User: What chemical problem does a binder face on this ABM domain-containing protein from Leptospira?

Target: MISATFLFKQFASDPVFESLDQSIENFVTNHPEYLGRDQWSNQEKGILAVVYYFKSEKGLEALKDFSDHKTAKLNHAQWYEGYQVIISQVIKSYGNGKLEHVTNRKL

Starting nanobody: QVQLVESGGALVQPGGSLRLSCAASGFTLDDGVMRWYRQAPGKEREWVAGMIPALDFTSYEDSVKGRFTISRDDARNTVYLQMNSLKPEDTAVYYCNVRLGRDYWGQGTQVTVSS

Backbone model:
């Protein structure tokens, strides 16, 4: 299981970005490798985090198919001060069963 | 120098159609995110539609979905807003916008929908 974490700093939301983000989410969530996502924010630090979970690194192609790196980078600068991408392998996930999460599904 | 010039605003009857133009200069459309806003008297300016030309991506405010279509003509460096099934509540000054490090606005074009 692979996770892809996108961190955005000083996010200046607008309706075009919200629509693009929703379009990316729809495309990714229909991909066979997609397992789930998380979204959270730290309002005090002005950070938005979006995390996608995939079966394997093949799922990262879903993100590439939607963005031209040059164009997406230029357009991202219109909404963010900064961003960070973190690609990780999920080694272990556990909890008390009161917070359902895609990383704990036994299917 | 970045400039945006709107045109095509008119008086139309309810149910009518109108096409607005936003002629851009000082940048190539593929370098920006193009937006249409409108402002009715006594109201705040509101977003109507947007386009990311480099991605061929469009988006619309819910009240105009299915009635308005944003498009581009790269040869003329121009963005259009095709407005169909116009209603009296669409009456406003329509503004074109691009954000290239900062916001750039056109002068606006008046659309009036009235019998």
């Amino acid at each position: 299981m692979i996770s892809a974490t996108f961190l955005f700093k000083q996010f200046a939301s607008d309706p075009v970005f919200e629509s693009l983000d929703q379009s990316i989410e729809n495309f990714v969530t229909n991909h066979p490798e997609y397992l789930g996502r998380d979204q959270w924010s730290n309002q005090e630090k002005g950070i938005l985090a979006v995390v996608y979970y995939f079966k394997s690194e093949k799922g990262l192609e879903a993100l590439k198919d939607f963005s031209d790196h040059k164009t997406a980078k230029l357009n991202h600068a219109q909404w963010y001060e900064g961003y960070q991408v973190i690609i990780s392998q999920v080694i272990k996930s556990y909890g008390n069963g009161k917070l359902e999460h895609v990383t704990n599904r036994k299917l | 120098q970045v400039q945006l010039v709107e045109s095509g605003g008119a008086l139309v009857q309810p149910g009518g159609s109108l096409r607005l133009s936003c002629a851009a200069s000082g940048f190539t459309l593929d370098d920006g995110v193009m937006r249409w806003y409108r402002q009715a008297p006594g109201k705040e300016r509101e977003w109507v539609a947007g386009m990311i030309p480099a991605l061929d991506f469009t988006s619309y405010e819910d009240s105009v979905k299915g009635r308005f279509t944003i498009s581009r003509d790269d040869a003329r460096n121009t963005v259009y807003l095709q407005m169909n099934s116009l209603k009296p509540e669409d009456t406003a000054v329509y503004y074109c916008n691009v954000r290239l490090g900062r916001d750039y606005w056109g002068q606006g074009t008046q659309v009036t929908v009235s019998s």

Expert: It must cover a mostly helical, nonpolar patch, the target's P15, V16, L20 and W79, while accommodating the acidic D14 and polar S19 and Q78 beside it. Burying nonpolar surface generally helps, but polar groups stripped of water need new partners. All structures and binding changes here are a model's predictions, not observations.

Numbering is sequential along each chain, not an antibody scheme. Edits are always to the nanobody, and the parent is the best design so far.

User: In CDR1, R35 makes a salt bridge with the target's D14 and lies against V16; in CDR2, L55 touches target L20. Say whether R35F with L55G raises binding.

Expert: It does, by prediction, and this variant becomes the parent. F35 packs against target D14 and V16, while the G55 backbone hydrogen-bonds to T71. Binder I52 trades target L20 for T71 and N75, and the A54 backbone bonds to N75. Losing the leucine may let CDR2 settle closer, but neither edit is isolated.

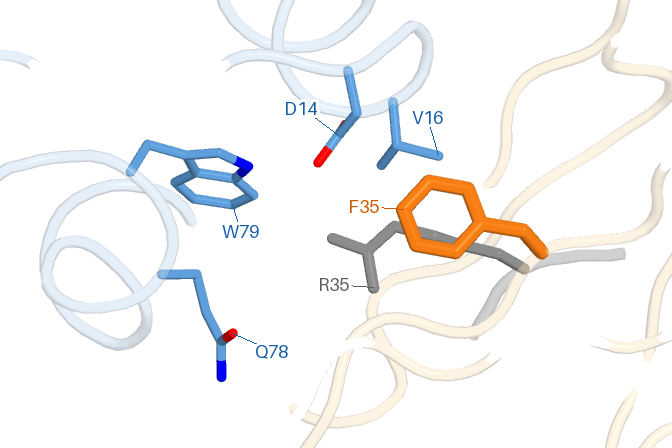
R35F beside target D14, V16, Q78 and W79, with the old side chain gray, the new one orange and target residues blue. Each close-up shows one of several predicted models, with close polar atoms joined by dashes; a bond that most other predictions lack is treated as absent in the text.

User: V33 in CDR1 touches target V16, Q78 and W79, and F35 covers D14 and V16. Would V33I with F35R strengthen the grip?

Expert: No, the predicted grip weakens, so the parent stays. I33 keeps valine's partners and R35 restores the salt bridge, but binder F57 loses target V16. Either the charge pair is worth less than aromatic packing here, or isoleucine fits less well.

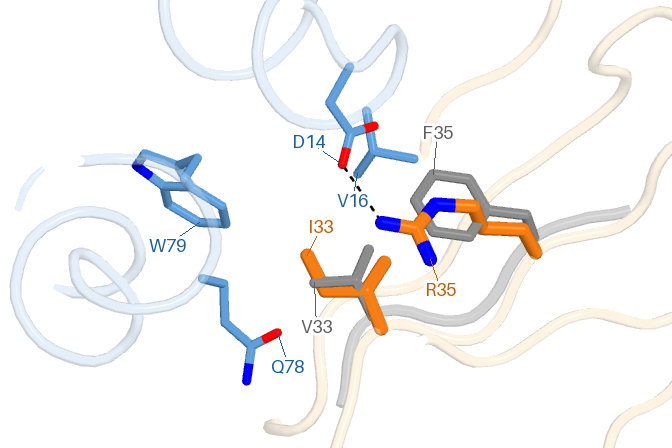
V33I and F35R near target D14, V16, Q78 and W79.

User: Take V33 again, against target V16, Q78 and W79, plus CDR2's A54, whose backbone bonds to target N75. Does the V33A, A54E variant bind more tightly than the parent?

Expert: No, it is predicted to bind far less tightly, with no reliable placement on the target. Alanine offers less packing surface and glutamate brings charge close to the helix; either could be responsible.

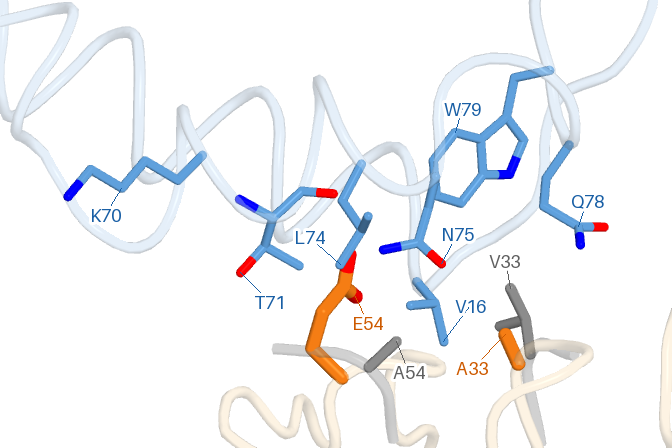
V33A and A54E laid onto the parent's pose, near target V16, N75, Q78 and W79.

User: G55's backbone bonds to target T71. If G55L were made along with V33I, beside target V16, Q78 and W79, would binding suffer?

Expert: Yes, severely in the model, which finds no convincing complex. I33 has docked before, so suspicion falls on leucine. Yet the starting design docks with L55 alongside R35, so any conflict probably depends on the surrounding residues.

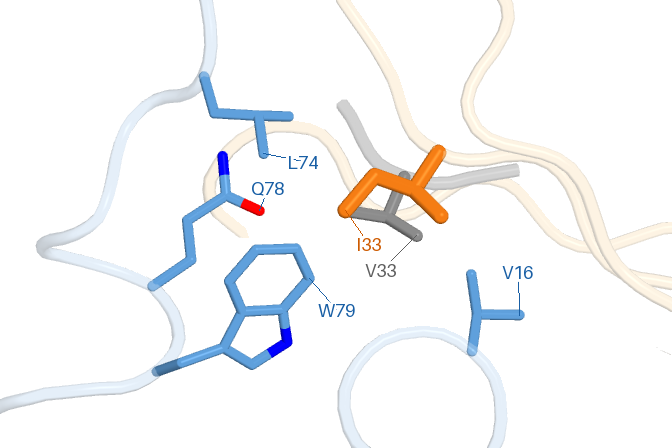
V33I near target V16, L74, Q78 and W79.

User: I52 in CDR2 rests against target V16, T71, N75 and W79. Say whether I52D raises binding.

Expert: It doesn't; predicted binding falls sharply and the docking becomes uncertain. Aspartate probably both removes nonpolar packing and buries a charge with no positive partner.

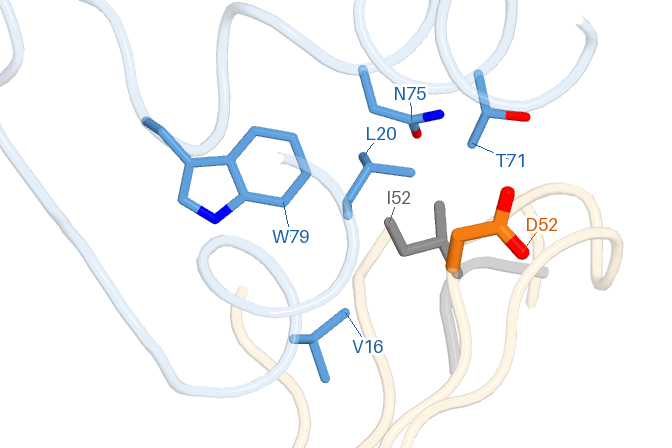
I52D laid onto the parent's pose, among target V16, L20, T71, N75 and W79.

User: D31 in CDR1 makes a backbone hydrogen bond to target Q78, and G50 in CDR2 just grazes V16. Would D31T with G50D strengthen the grip?

Expert: No, the modelled grip is much weaker, without a dependable pose. Threonine could in principle keep a backbone bond, so a new charge beside target V16 is the likelier, though unproven, cause.

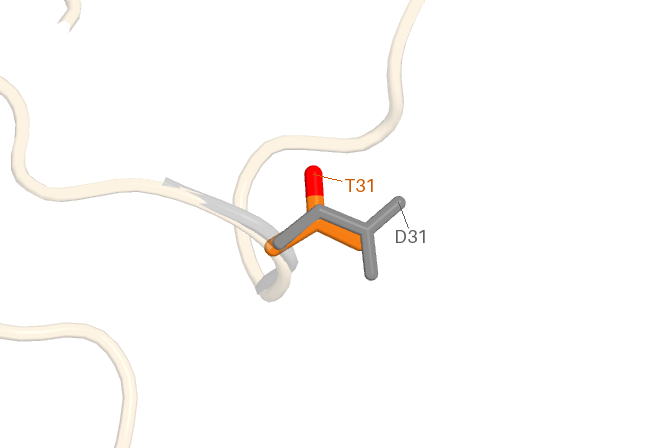
D31T laid onto the parent's pose, with no target residue close enough to draw.

User: I52 meets target V16, T71, N75 and W79, and G55 bonds to T71. Does the I52M, G55T variant bind more tightly than the parent?

Expert: No, far less tightly by prediction, and its position is unresolved. Methionine is nonpolar but longer and more flexible, while threonine restricts the backbone more than glycine. Either might upset the loop's fit.

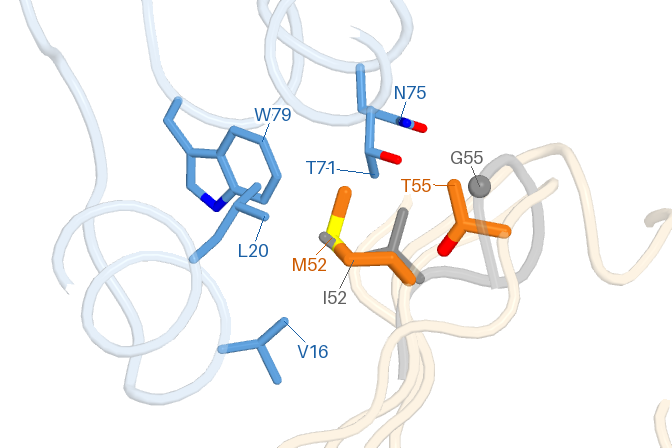
I52M and G55T laid onto the parent's pose, near target V16, T71, N75 and W79.

User: F35 lies against target D14 and V16. If F35Y alone were made, would binding suffer?

Expert: Yes, predicted binding suffers greatly, and no trustworthy complex emerges. Only a hydroxyl is added, which suggests it lacks room or a suitable partner. The longer arginine does dock here, perhaps because it can bend and pair with target D14.

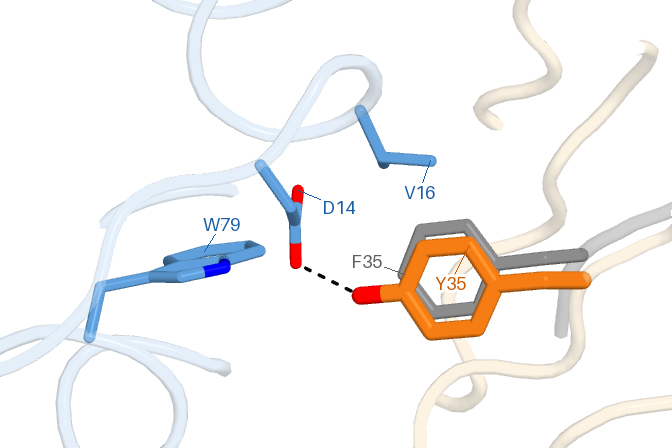
F35Y beside target D14, V16 and W79.

User: I52 touches target V16, T71, N75 and W79, and A54's backbone bonds to N75. Say whether I52T with A54Q raises binding.

Expert: It doesn't; computed binding drops steeply, with no settled pose. Threonine keeps isoleucine's branching but is smaller and polar, which may weaken the packing. Glutamine's share cannot be separated.

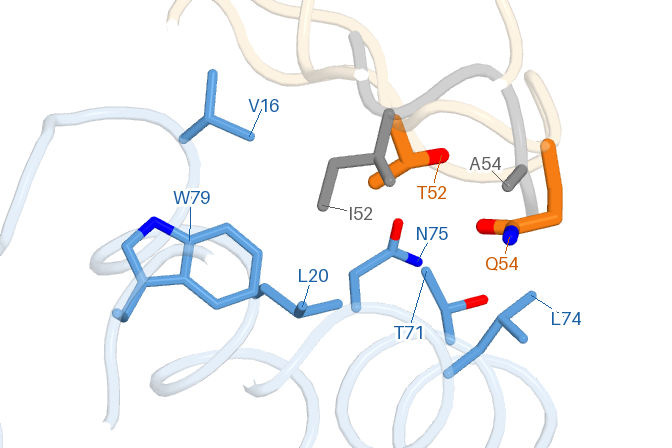
I52T and A54Q laid onto the parent's pose, near target V16, T71, L74, N75 and W79.

User: F35 covers target D14 and V16, while S59 in CDR2 only brushes P15, V16 and S19. Would F35P with S59R strengthen the grip?

Expert: No, the predicted grip weakens drastically and the model cannot place the binder reliably. Proline removes the aromatic ring and may distort the strand, while arginine may crowd the target's helix.

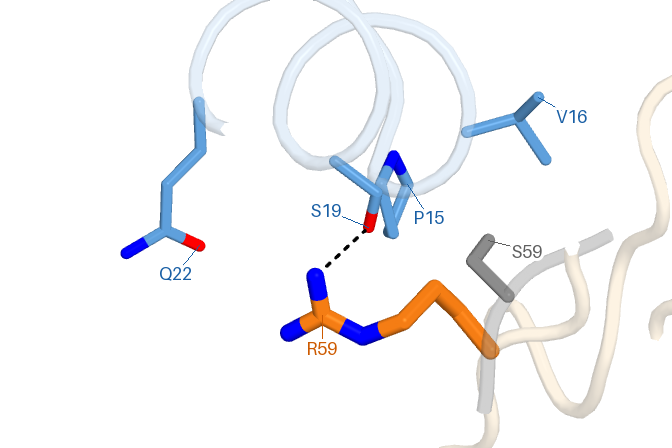
S59R near target P15, V16, S19 and Q22.

User: A54 reaches target N75 through its backbone. Does the A54V variant bind more tightly than the parent?

Expert: Yes, more tightly in the prediction, and it becomes the parent. V54 keeps the backbone bond, and neighbouring P53 now packs against target N75 and Q78, although I52 loses V16. The branched side chain may nudge the loop into a better fit.

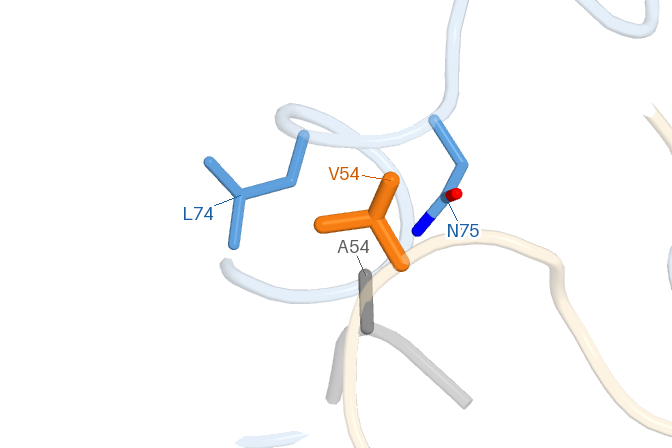
A54V beside target L74 and N75.

User: M34 in CDR1 has no consistent contact with the target. If M34L were made, would binding suffer?

Expert: No, predicted binding holds about steady, and the parent keeps methionine. L34 only skims target V16. Binder I52 regains V16 and V54 reaches L74, but P53 loses N75 and Q78, so these shifts may cancel.

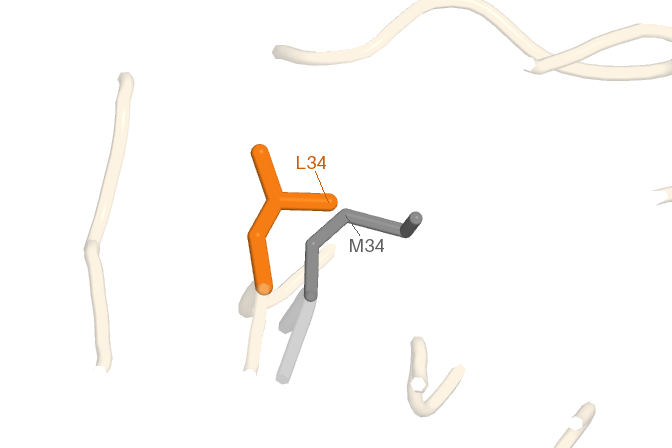
M34L, with no target residue close enough to draw.

User: V33 now touches target V16 and Q78, and P53 in CDR2 touches N75 and Q78. Say whether V33S with P53V raises binding.

Expert: It does in the model, and both edits join the parent. S33 hydrogen-bonds to target Q78, and the backbone bond to Q78 passes from binder D31 to G32. V53 has no lasting contact, but binder W47 and I52 regain target V16. Serine may suit the glutamine's amide, or removing proline may relax CDR2; the credit cannot be divided.

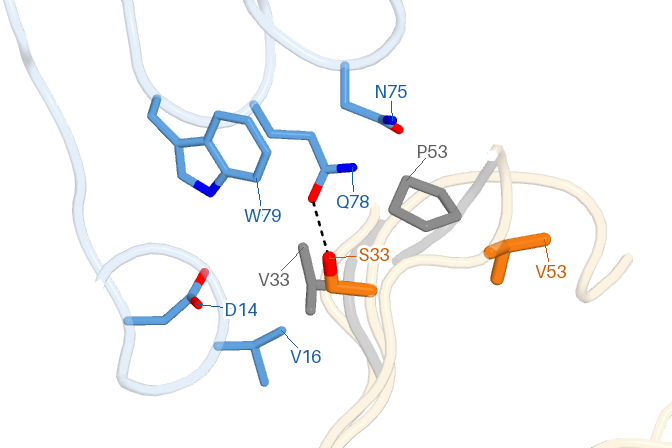
V33S and P53V near target D14, V16, N75, Q78 and W79.

User: F57 in CDR2 spans target V16, S19, L20 and D68, and F35 covers D14 and V16. Would F35Y with F57L strengthen the grip?

Expert: No, the computed grip is far weaker, with no credible docking. Leucine offers less surface than the ring, but F35Y alone is enough to unseat an earlier parent, so this says little about position 57.

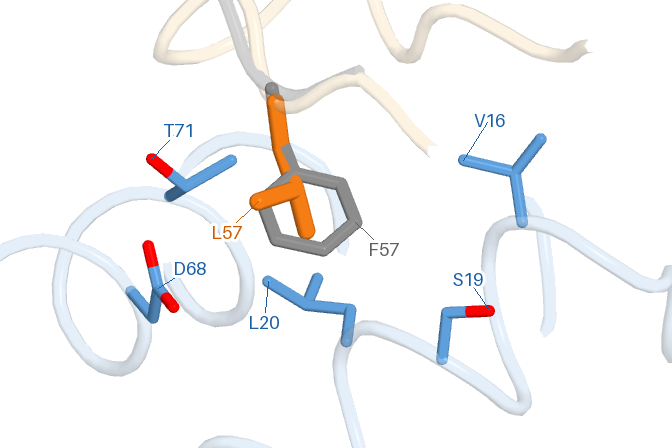
F57L laid onto the parent's pose, near target V16, S19, L20, D68 and T71.

User: With those same contacts at stake, does the F35Y, F57Q variant bind more tightly than the parent?

Expert: No, it is expected to bind much less tightly, again without a clear pose. Glutamine seems a poor match for target V16 and L20, but the tyrosine confounds this comparison too.

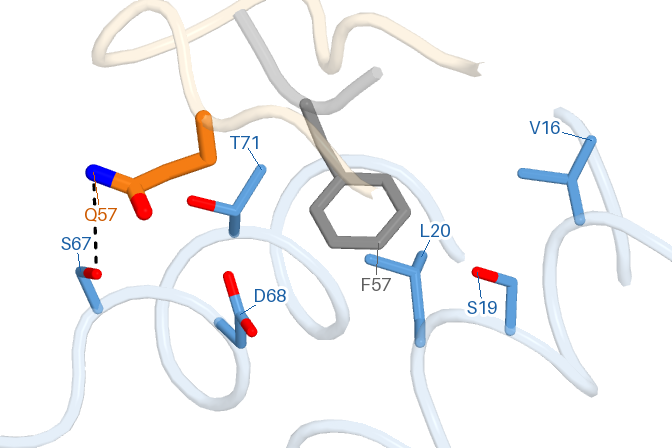
F57Q near target V16, S19, L20, D68 and T71.

User: S33 hydrogen-bonds to target Q78, and S59 to target S19. If S33Q and S59T were made, would binding suffer?

Expert: Yes, predicted binding suffers heavily, although the binder still docks. Q33 bonds to target D14 and Q78 and packs against Q78 and W79. T59 keeps the S19 bond and packs against V16 and S19. Meanwhile, binder G32 loses its bond to Q78 and I52 loses L20. The larger side chains may displace the loops, but the contacts don't explain so large a drop.

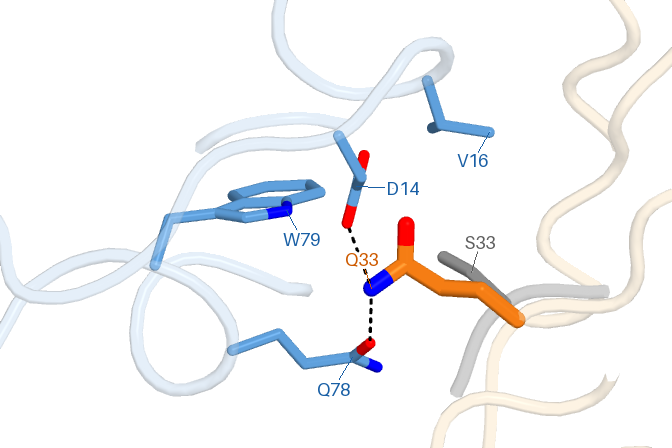
S33Q near target D14, V16, Q78 and W79.

User: I52 now sits among target V16, L20, T71, N75 and W79. Say whether I52Y raises binding.

Expert: It doesn't; modelled binding falls a long way, and no reliable pose remains. The rigid ring and its hydroxyl probably cannot fit where isoleucine does.

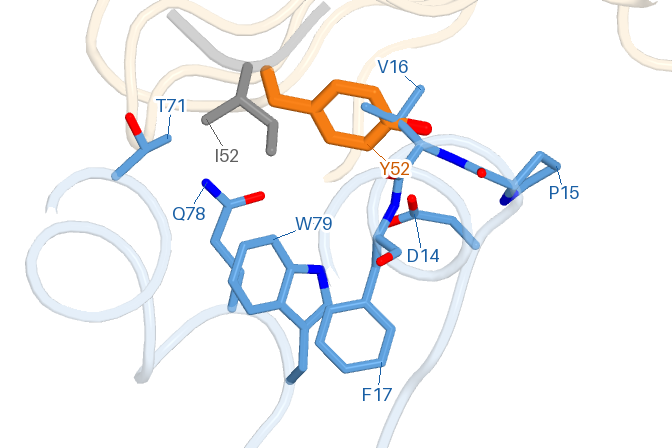
I52Y laid onto the parent's pose, near target V16, T71, Q78 and W79.

User: Which design is best overall, and what does this target want?

Expert: The best carries V33S, R35F, P53V, A54V and L55G. It is predicted to bind far better than the start, with a confidently modelled interface.

Final nanobody: QVQLVESGGALVQPGGSLRLSCAASGFTLDDGSMFWYRQAPGKEREWVAGMIVVGDFTSYEDSVKGRFTISRDDARNTVYLQMNSLKPEDTAVYYCNVRLGRDYWGQGTQVTVSS

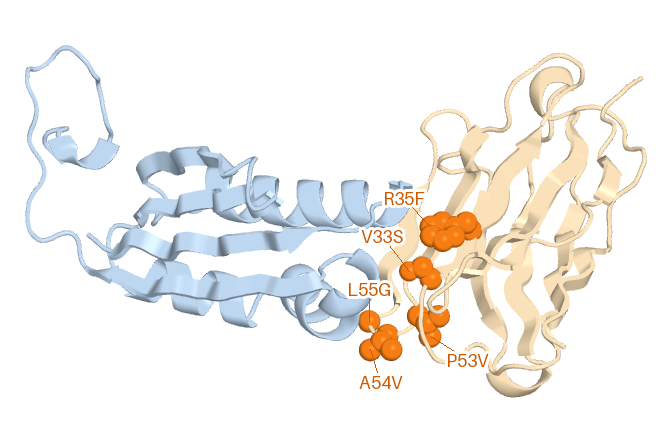
The whole final complex, with the target pale blue, the binder pale orange and side chains that differ from the start as orange spheres.

The predictions favor nonpolar cover around target V16, supplied by binder F35, framework W47, I52 and F57. Position 52 appears to need a medium-sized, branched, nonpolar side chain, and position 35 does best with phenylalanine. F57 makes broad contact, though it is never changed alone.

Around that core, they favor compact residues and hydrogen bonds. Binder S33 and the G32 backbone bond to target Q78, and S59 bonds to S19. V54 packs against target L74 and bonds through its backbone to N75. CDR3's R99 pairs with target D14 and bonds to the S13 backbone. S33, V53 and G55 enter only through paired edits, so their individual value is uncertain.

The clearest things to avoid are aspartate or tyrosine at 52 and tyrosine at 35. Paired edits also caution against added bulk or charge at 33, 50, 55 and 59, and long polar side chains at 54. Extra contacts alone do not guarantee better predicted binding.